Q: The target is a nonstructural protein from unclassified Microviridae, possibly a single domain of it: MRLTMVLKCFAILDIKAELFGPPFFMSTNGEAVRAFKDLSNDRNTTVGKHPEDYRLMRLGTFDNVSGKLSEVEPGSLGFGSDYMDLPSGAVPIGVKAVS

The starting design is a helical minibinder of 84 residues: MKTLREQLEELERELAELGEDNPPLESMAQMAKDQMETVEALAAGGSGIPPAALYQNRKIAEAMLRSGKRLLREGIAEVRRARQ

Predicted starting complex, target first:
């Protein structure tokens, strides 16, 4: 069996500053989500002071055996659509009140 | 209660007990050691960094270390199973 050590790359986007924080790596999305949730619920952290202003972004993967970095383009997520809490996610741009 | 450093040292001993080189596991162990050094540096404090940002960075570093430790533990277990 190939013993692969693929890490997922994440960063926290400050929506107001339009800046990503430093990237960090974890083995699963679930671990990153749990860490972000813990930050959001801890008022002593930057995220916890204003959780509405930060978004967890998955940027790609890193294979620590081959050295290959695969990335998702950050700009493909846009500014407002990436922090929608509803199950459908994005609010389509240009949606008209069509009946 | 064991510290994150003590937990990593136990895993390194378990890796050594496998008795043969495994470059992917050794690379992951080295990454975990580097992450532990980051946690310790952030715990020692930083000059000029706002307390909330420093604290957040330490919590993120600790989460990264826990994830790396879990991945290392799973890799060791997989190698042991393959030898049975």
């Amino acid at each position: 069996m190939r013993l692969t050590m693929v890490l997922k790359c994440f960063a926290i986007l400050d929506i107001k500053a339009e800046l990503f924080g430093p990237p960090f790596f974890m083995s699963t999305n679930g671990e990153a989500v749990r860490a972000f949730k813990d930050l959001s619920n801890d008022r002593n952290t930057t995220v916890g002071k204003h959780p509405e202003d930060y978004r967890l972004m998955r940027l790609g993967t890193f294979d620590n055996v081959s050295g290959k970095l695969s990335e998702v383009e950050p700009g493909s997520l846009g500014f407002g659509s990436d922090y929608m809490d509803l199950p459908s996610g994005a609010v389509p741009i240009g949606v008209k009140a069509v009946s | 209660m064991k510290t994150l450093r003590e937990q990593l040292e136990e895993l390194e001993r378990e890796l050594a007990e496998l008795g043969e080189d495994n470059p992917p596991l050794e690379s992951m162990a080295q990454m975990a050691k580097d992450q532990m050094e980051t946690v310790e540096a952030l715990a020692a404090g930083g000059s000029g960094i706002p307390p909330a940002a420093l604290y957040q960075n330490r919590k993120i570093a600790e989460a990264m270390l826990r994830s790396g430790k879990r991945l290392l533990r799973e890799g060791i277990a997989e190698v042991r199973r393959a030898r049975q």

Where do they meet?

A: The binder's second helix lies against target Leu3, Met5, Leu7, Asn64 and Val65. Its third helix runs from a polar stretch around target Asp42 and Thr46, across hydrophobic Leu39, Phe24 and Met26, to Ser27 and Glu31. All structures here, and all gains, losses and neutral effects, are computed rather than measured.

Q: What does Ala16 to Arg do in the binder's first helix?

A: Predicted binding is improved. Neither side chain keeps hold of the target, though contacts shift elsewhere. Binder Pro24 gains a backbone hydrogen bond to target Asn64, and binder Met31 replaces Met64 against target Phe25. Binder Lys59 loses its salt bridge to target Asp42, and binder Ser67 its packing on target Met26. None of this clearly explains the gain. The candidate becomes the template, the best design so far, on which further mutations are made.

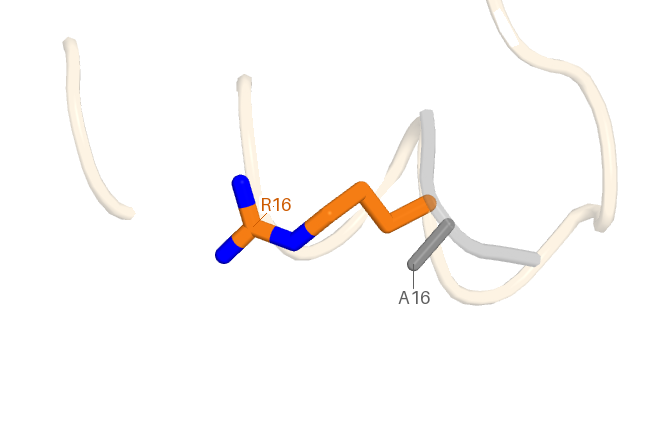
Binder Ala16 to Arg, with the old side chain gray and the new one orange; target residues, blue in close-ups, are too distant to appear here. The close-ups each come from a single predicted structure, whose polar contacts are dashed; the description keeps to bonds found in a majority of the models.

Q: And Tyr55 to Ile, in the third helix?

A: It is expected to help. The tyrosine hydrogen-bonds to target Asp42 and rests against Asp42, Asn44 and Thr45, whereas isoleucine touches only Asn44. Binder Lys59, however, recovers its salt bridge to target Asp42, so the smaller side chain may leave room for a better partner for that acid. Ile55 joins Arg16 in the template.

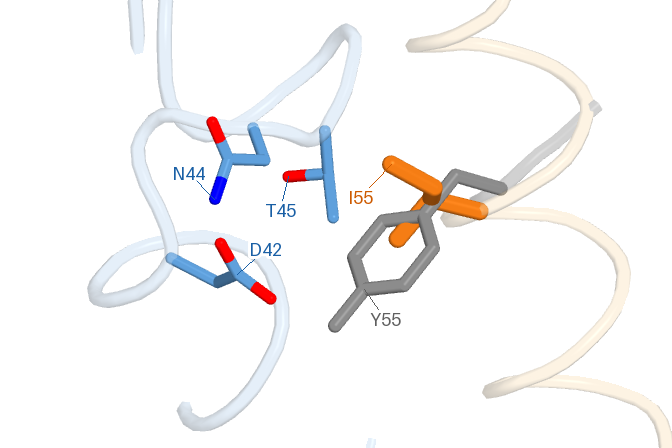
Binder Tyr55 to Ile, with target Asp42, Asn44 and Thr45.

Q: What about Glu20 to Phe, in the loop after the first helix?

A: Predicted binding is essentially unchanged. Neither residue makes a lasting contact with the target, so the ring apparently finds nothing to cover. Binder Lys59 picks up packing against target Thr45 without evident benefit, and the template keeps Glu20.

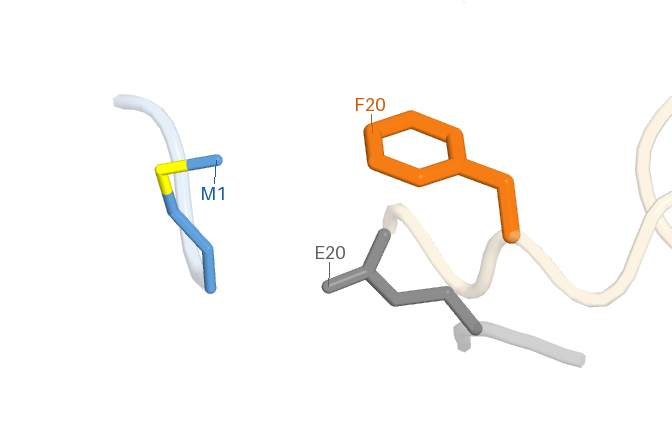
Binder Glu20 to Phe, with target Met1.

Q: How does Asn22 to Tyr fare in the same loop?

A: The predicted effect is neutral. Asparagine only grazes target Leu3, while tyrosine lies against it and hydrogen-bonds to its backbone. Contacts between a loop and the end of a chain may cost as much in flexibility as they return. Asn22 stays.

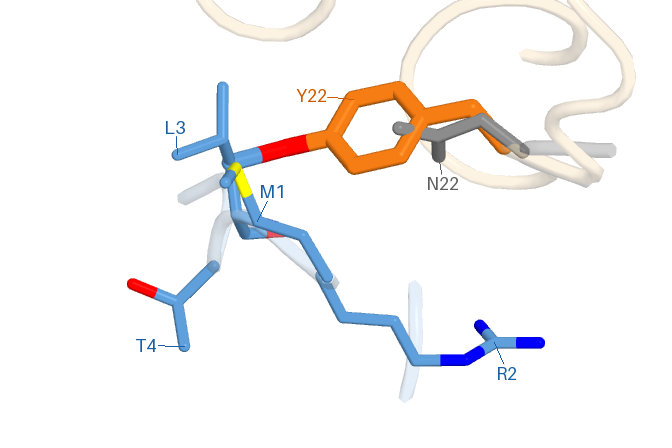
Binder Asn22 to Tyr, with target Met1, Arg2, Leu3 and Thr4.

Q: What happens with Ser67 to Asn, in the third helix?

A: This candidate is predicted to bind more tightly. Serine hydrogen-bonds to target Glu31 and to the side chain and backbone of target Ser27. Asparagine keeps the Ser27 bonds and exchanges the Glu31 bond for packing against target Glu31 and Met26, while binder Ala63 loses touch with Met26. The larger amide seems to fill this polar edge better while still satisfying Ser27. Asn67 is carried forward.

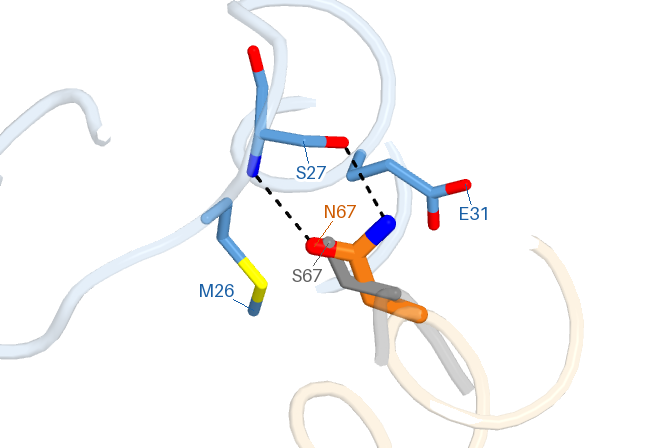
Binder Ser67 to Asn, with target Met26, Ser27 and Glu31.

Q: And Gln56 to Asp, earlier in that helix?

A: Predicted binding is reduced. Like glutamine, aspartate sits against target Leu39, Thr45 and Thr46 and bonds to the backbone of Thr46 and Val47, and it even adds a hydrogen bond to Thr46. Its neighbours suffer, though: binder Ala52 leaves target Lys49, binder Ala53 loses its backbone bond to target Thr46, and binder Lys59 loses a salt bridge to target Asp38. A shorter side chain may distort the local fit, and a negative charge probably sits poorly near the target's aspartates. The template retains Gln56.

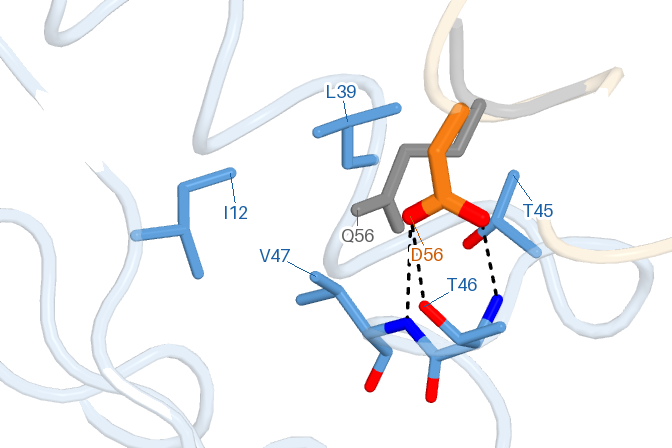
Binder Gln56 to Asp, with target Ile12, Leu39, Thr45, Thr46 and Val47.

Q: What does Leu25 to Phe do in the second helix?

A: It is expected to hurt. Leucine rests on target Met5. Phenylalanine reaches target Leu3 as well, and binder Ser27 gains packing against target Asn64. These added contacts do not explain the loss, although a rigid ring might fit less comfortably than leucine. Leu25 remains.

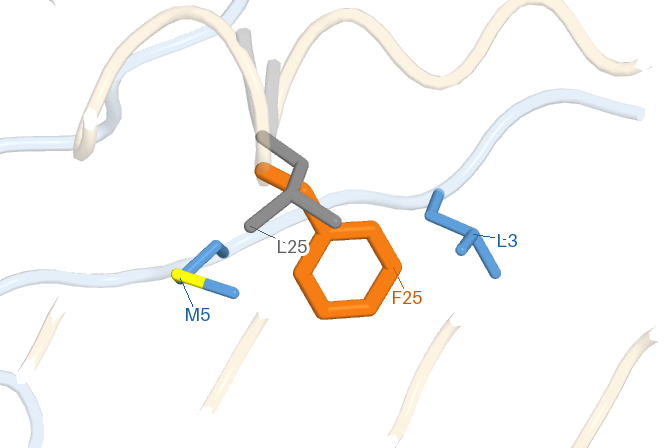
Binder Leu25 to Phe, with target Leu3 and Met5.

Q: How about Ile60 to Met, in the third helix?

A: That gives a predicted loss. Isoleucine spans target Phe24 and Leu39, whereas methionine keeps Phe24 but trades Leu39 for Ala35. New packing of binder Ala63 on target Ala35 and binder Arg70 on target Glu31 does not compensate. The patch appears to prefer a compact, branched hydrophobic group, and Ile60 is kept.

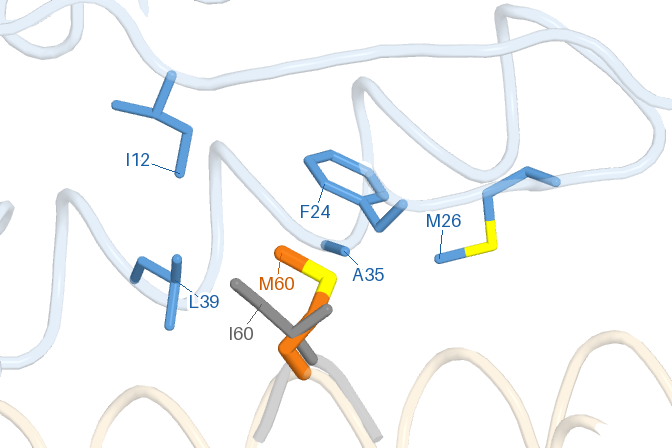
Binder Ile60 to Met, with target Ile12, Phe24, Met26, Ala35 and Leu39.

Q: Back in the binder's loop, what comes of Asp21 to Tyr?

A: Binding is predicted to stay about level. Neither aspartate nor tyrosine settles against the target, and the mutation is not adopted.

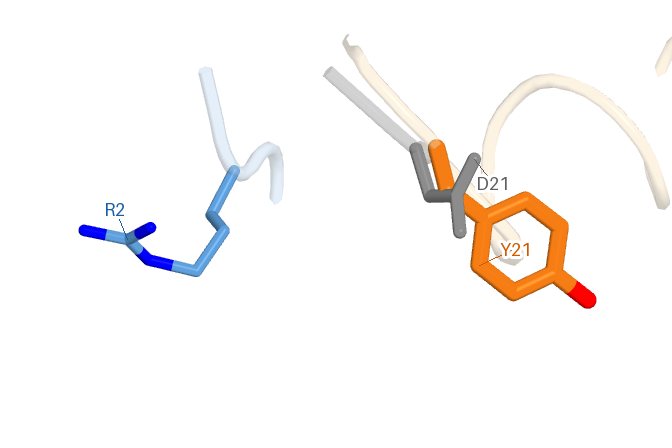
Binder Asp21 to Tyr, with target Arg2.

Q: And Asp21 to Phe?

A: Again, predicted binding is unchanged. Phenylalanine forms no stable contact either, which suggests that an aromatic ring here has no surface to work with, whether or not it carries a hydroxyl. Asp21 stays in the template.

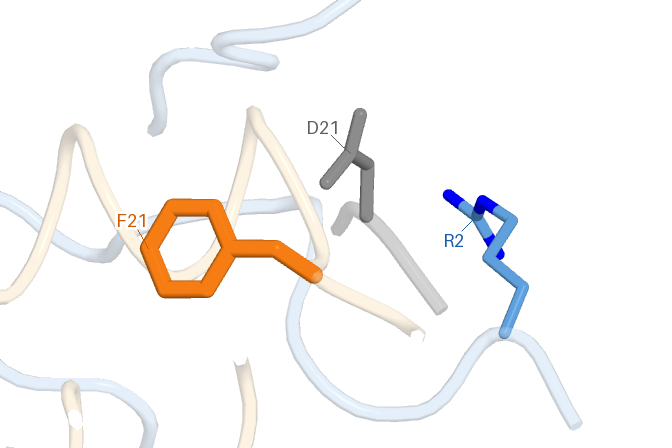
Binder Asp21 to Phe, with target Arg2.

Q: What is the effect of Arg70 to Ser, in the third helix?

A: It is expected to make little difference. Arginine hydrogen-bonds to target Ser27 and forms a salt bridge with target Glu31, and serine gives all of that up. Polar pairs at an interface's edge compete with water, which may be why these contribute so little. With no gain, the template keeps Arg70.

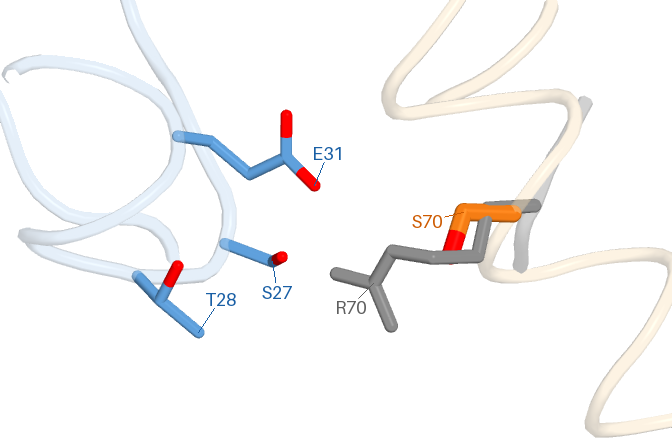
Binder Arg70 to Ser, with target Ser27, Thr28 and Glu31.

Q: What about Ala52 to Leu, near the start of that helix?

A: The candidate is predicted to bind more weakly. Alanine tucks against target Thr45 and Lys49, while leucine keeps Lys49 but meets Asn44 instead of Thr45. The backbone bond from binder Ala53 to target Thr46 disappears, as does the salt bridge from binder Lys59 to target Asp38. The extra bulk probably stops the helix from seating closely, and Ala52 is retained.

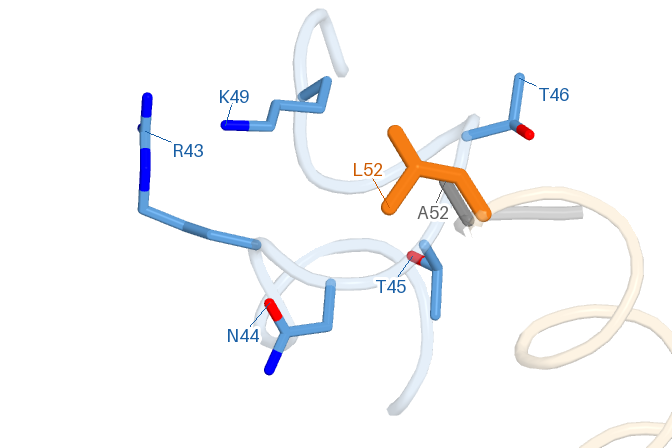
Binder Ala52 to Leu, with target Arg43, Asn44, Thr45, Thr46 and Lys49.

Q: How does Ile60 to Glu turn out?

A: Predicted binding is greatly reduced. The candidate cannot be placed reliably on the target, so its new contacts are unknown. Isoleucine covers target Phe24 and Leu39, and burying a charge there would presumably be costly. Together with the methionine result, this suggests that both shape and hydrophobicity matter. Ile60 stays.

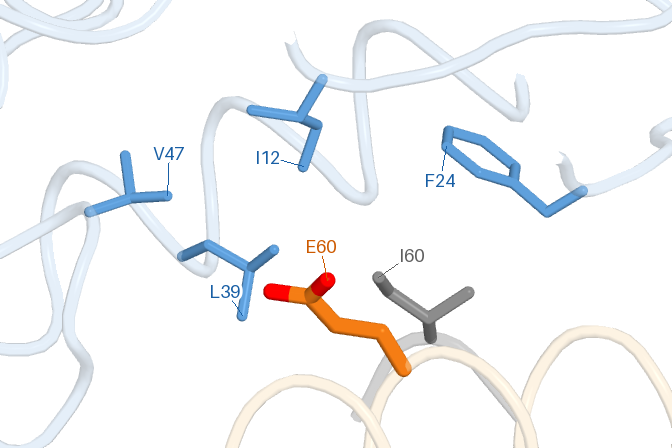
Binder Ile60 to Glu, with target Ile12, Phe24, Leu39 and Val47.

Q: And Leu71 to His, farther along the third helix?

A: A loss is predicted. Both side chains lie against target Met5 and Ser27, and histidine adds a hydrogen bond to Ser27. Yet binder Asn67 loses its bond to that serine's backbone and its packing on target Met26, and binder Leu25 comes off target Met5. The polar ring may disturb an arrangement that leucine supports. The template keeps Leu71.

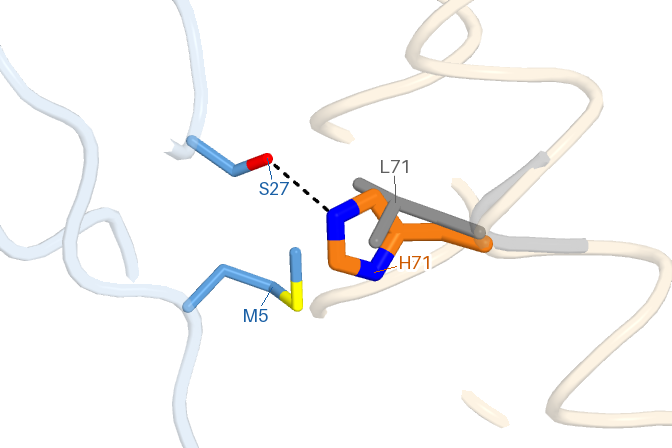
Binder Leu71 to His, with target Met5 and Ser27.

Q: What follows from Met64 to Trp, in the middle of that helix?

A: It is expected to hurt badly. Methionine leans on target Met26. Tryptophan instead contacts target Phe24 and Phe25 and hydrogen-bonds to the Phe25 backbone, while binder Leu71 loses target Met5. The large ring plausibly shifts the helix, sacrificing packing worth more than the new contacts. Met64 remains.

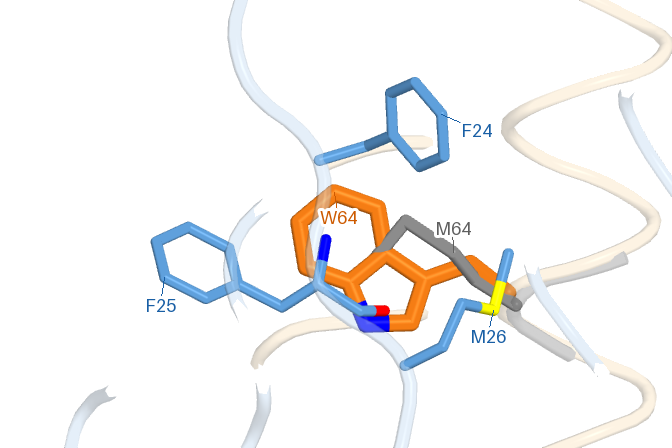
Binder Met64 to Trp, with target Phe24, Phe25 and Met26.

Q: What does Lys59 to Phe do, also in the third helix?

A: It brings a large predicted loss. Lysine lays its chain against target Leu39 and Asp42 and forms salt bridges with Asp38 and Asp42. Phenylalanine touches the same residues but cannot pair with their charges, and binder Ala53 loses its backbone bond to target Thr46. Covering acids without offering a countercharge is the likely penalty. Lys59 is kept.

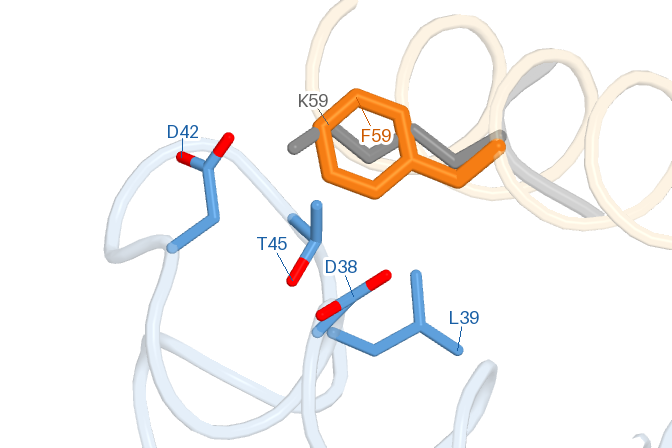
Binder Lys59 to Phe, with target Asp38, Leu39, Asp42 and Thr45.

Q: Which design comes out best overall?

A: The template carrying Ala16 to Arg, Tyr55 to Ile and Ser67 to Asn, which is predicted to bind far more tightly than the start, with a confidently modelled interface.

Its sequence is: MKTLREQLEELERELRELGEDNPPLESMAQMAKDQMETVEALAAGGSGIPPAALIQNRKIAEAMLRNGKRLLREGIAEVRRARQ

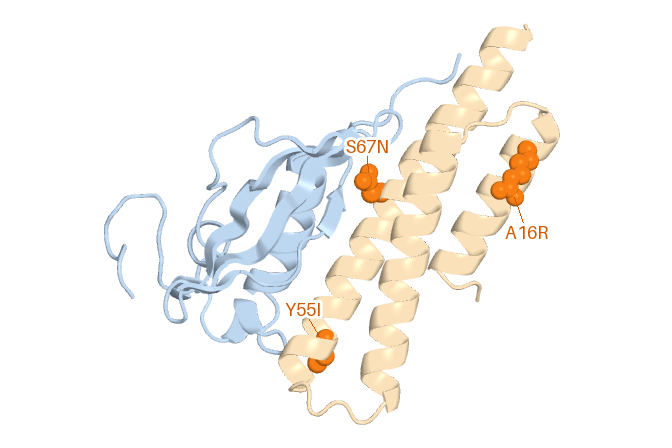
The whole final complex, with the target pale blue, the binder pale orange, and binder Arg16, Ile55 and Asn67 as orange spheres.

Q: So what does this target want from a binder?

A: The predictions favor a third helix with a closely fitted hydrophobic centre: binder Ile60 on target Phe24 and Leu39, binder Met64 on target Met26, and binder Leu71 on target Met5. From the second helix, Leu25, Met28 and Met31 extend that surface over target Met5, Leu7 and Phe25, though Met28 and Met31 are untested by mutation.

Around that centre, they favor a small residue at binder position 52, isoleucine over tyrosine at 55, and a long neutral amide at 56 for the backbone of target Thr46 and Val47. A positive charge at binder position 59 suits target Asp38 and Asp42, and asparagine at 67 suits target Ser27. Binder Arg16 is favored for no clear structural reason, while Arg70 appears dispensable and aromatics at loop positions 20 to 22 add nothing evident.

They disfavor acids at binder positions 56 and 60, methionine at 60, histidine at 71, and bulkier replacements at 25, 52, 59 and 64. Several of these make new contacts while breaking those of other residues, so a mutation is best judged by its predicted effect on the whole interface.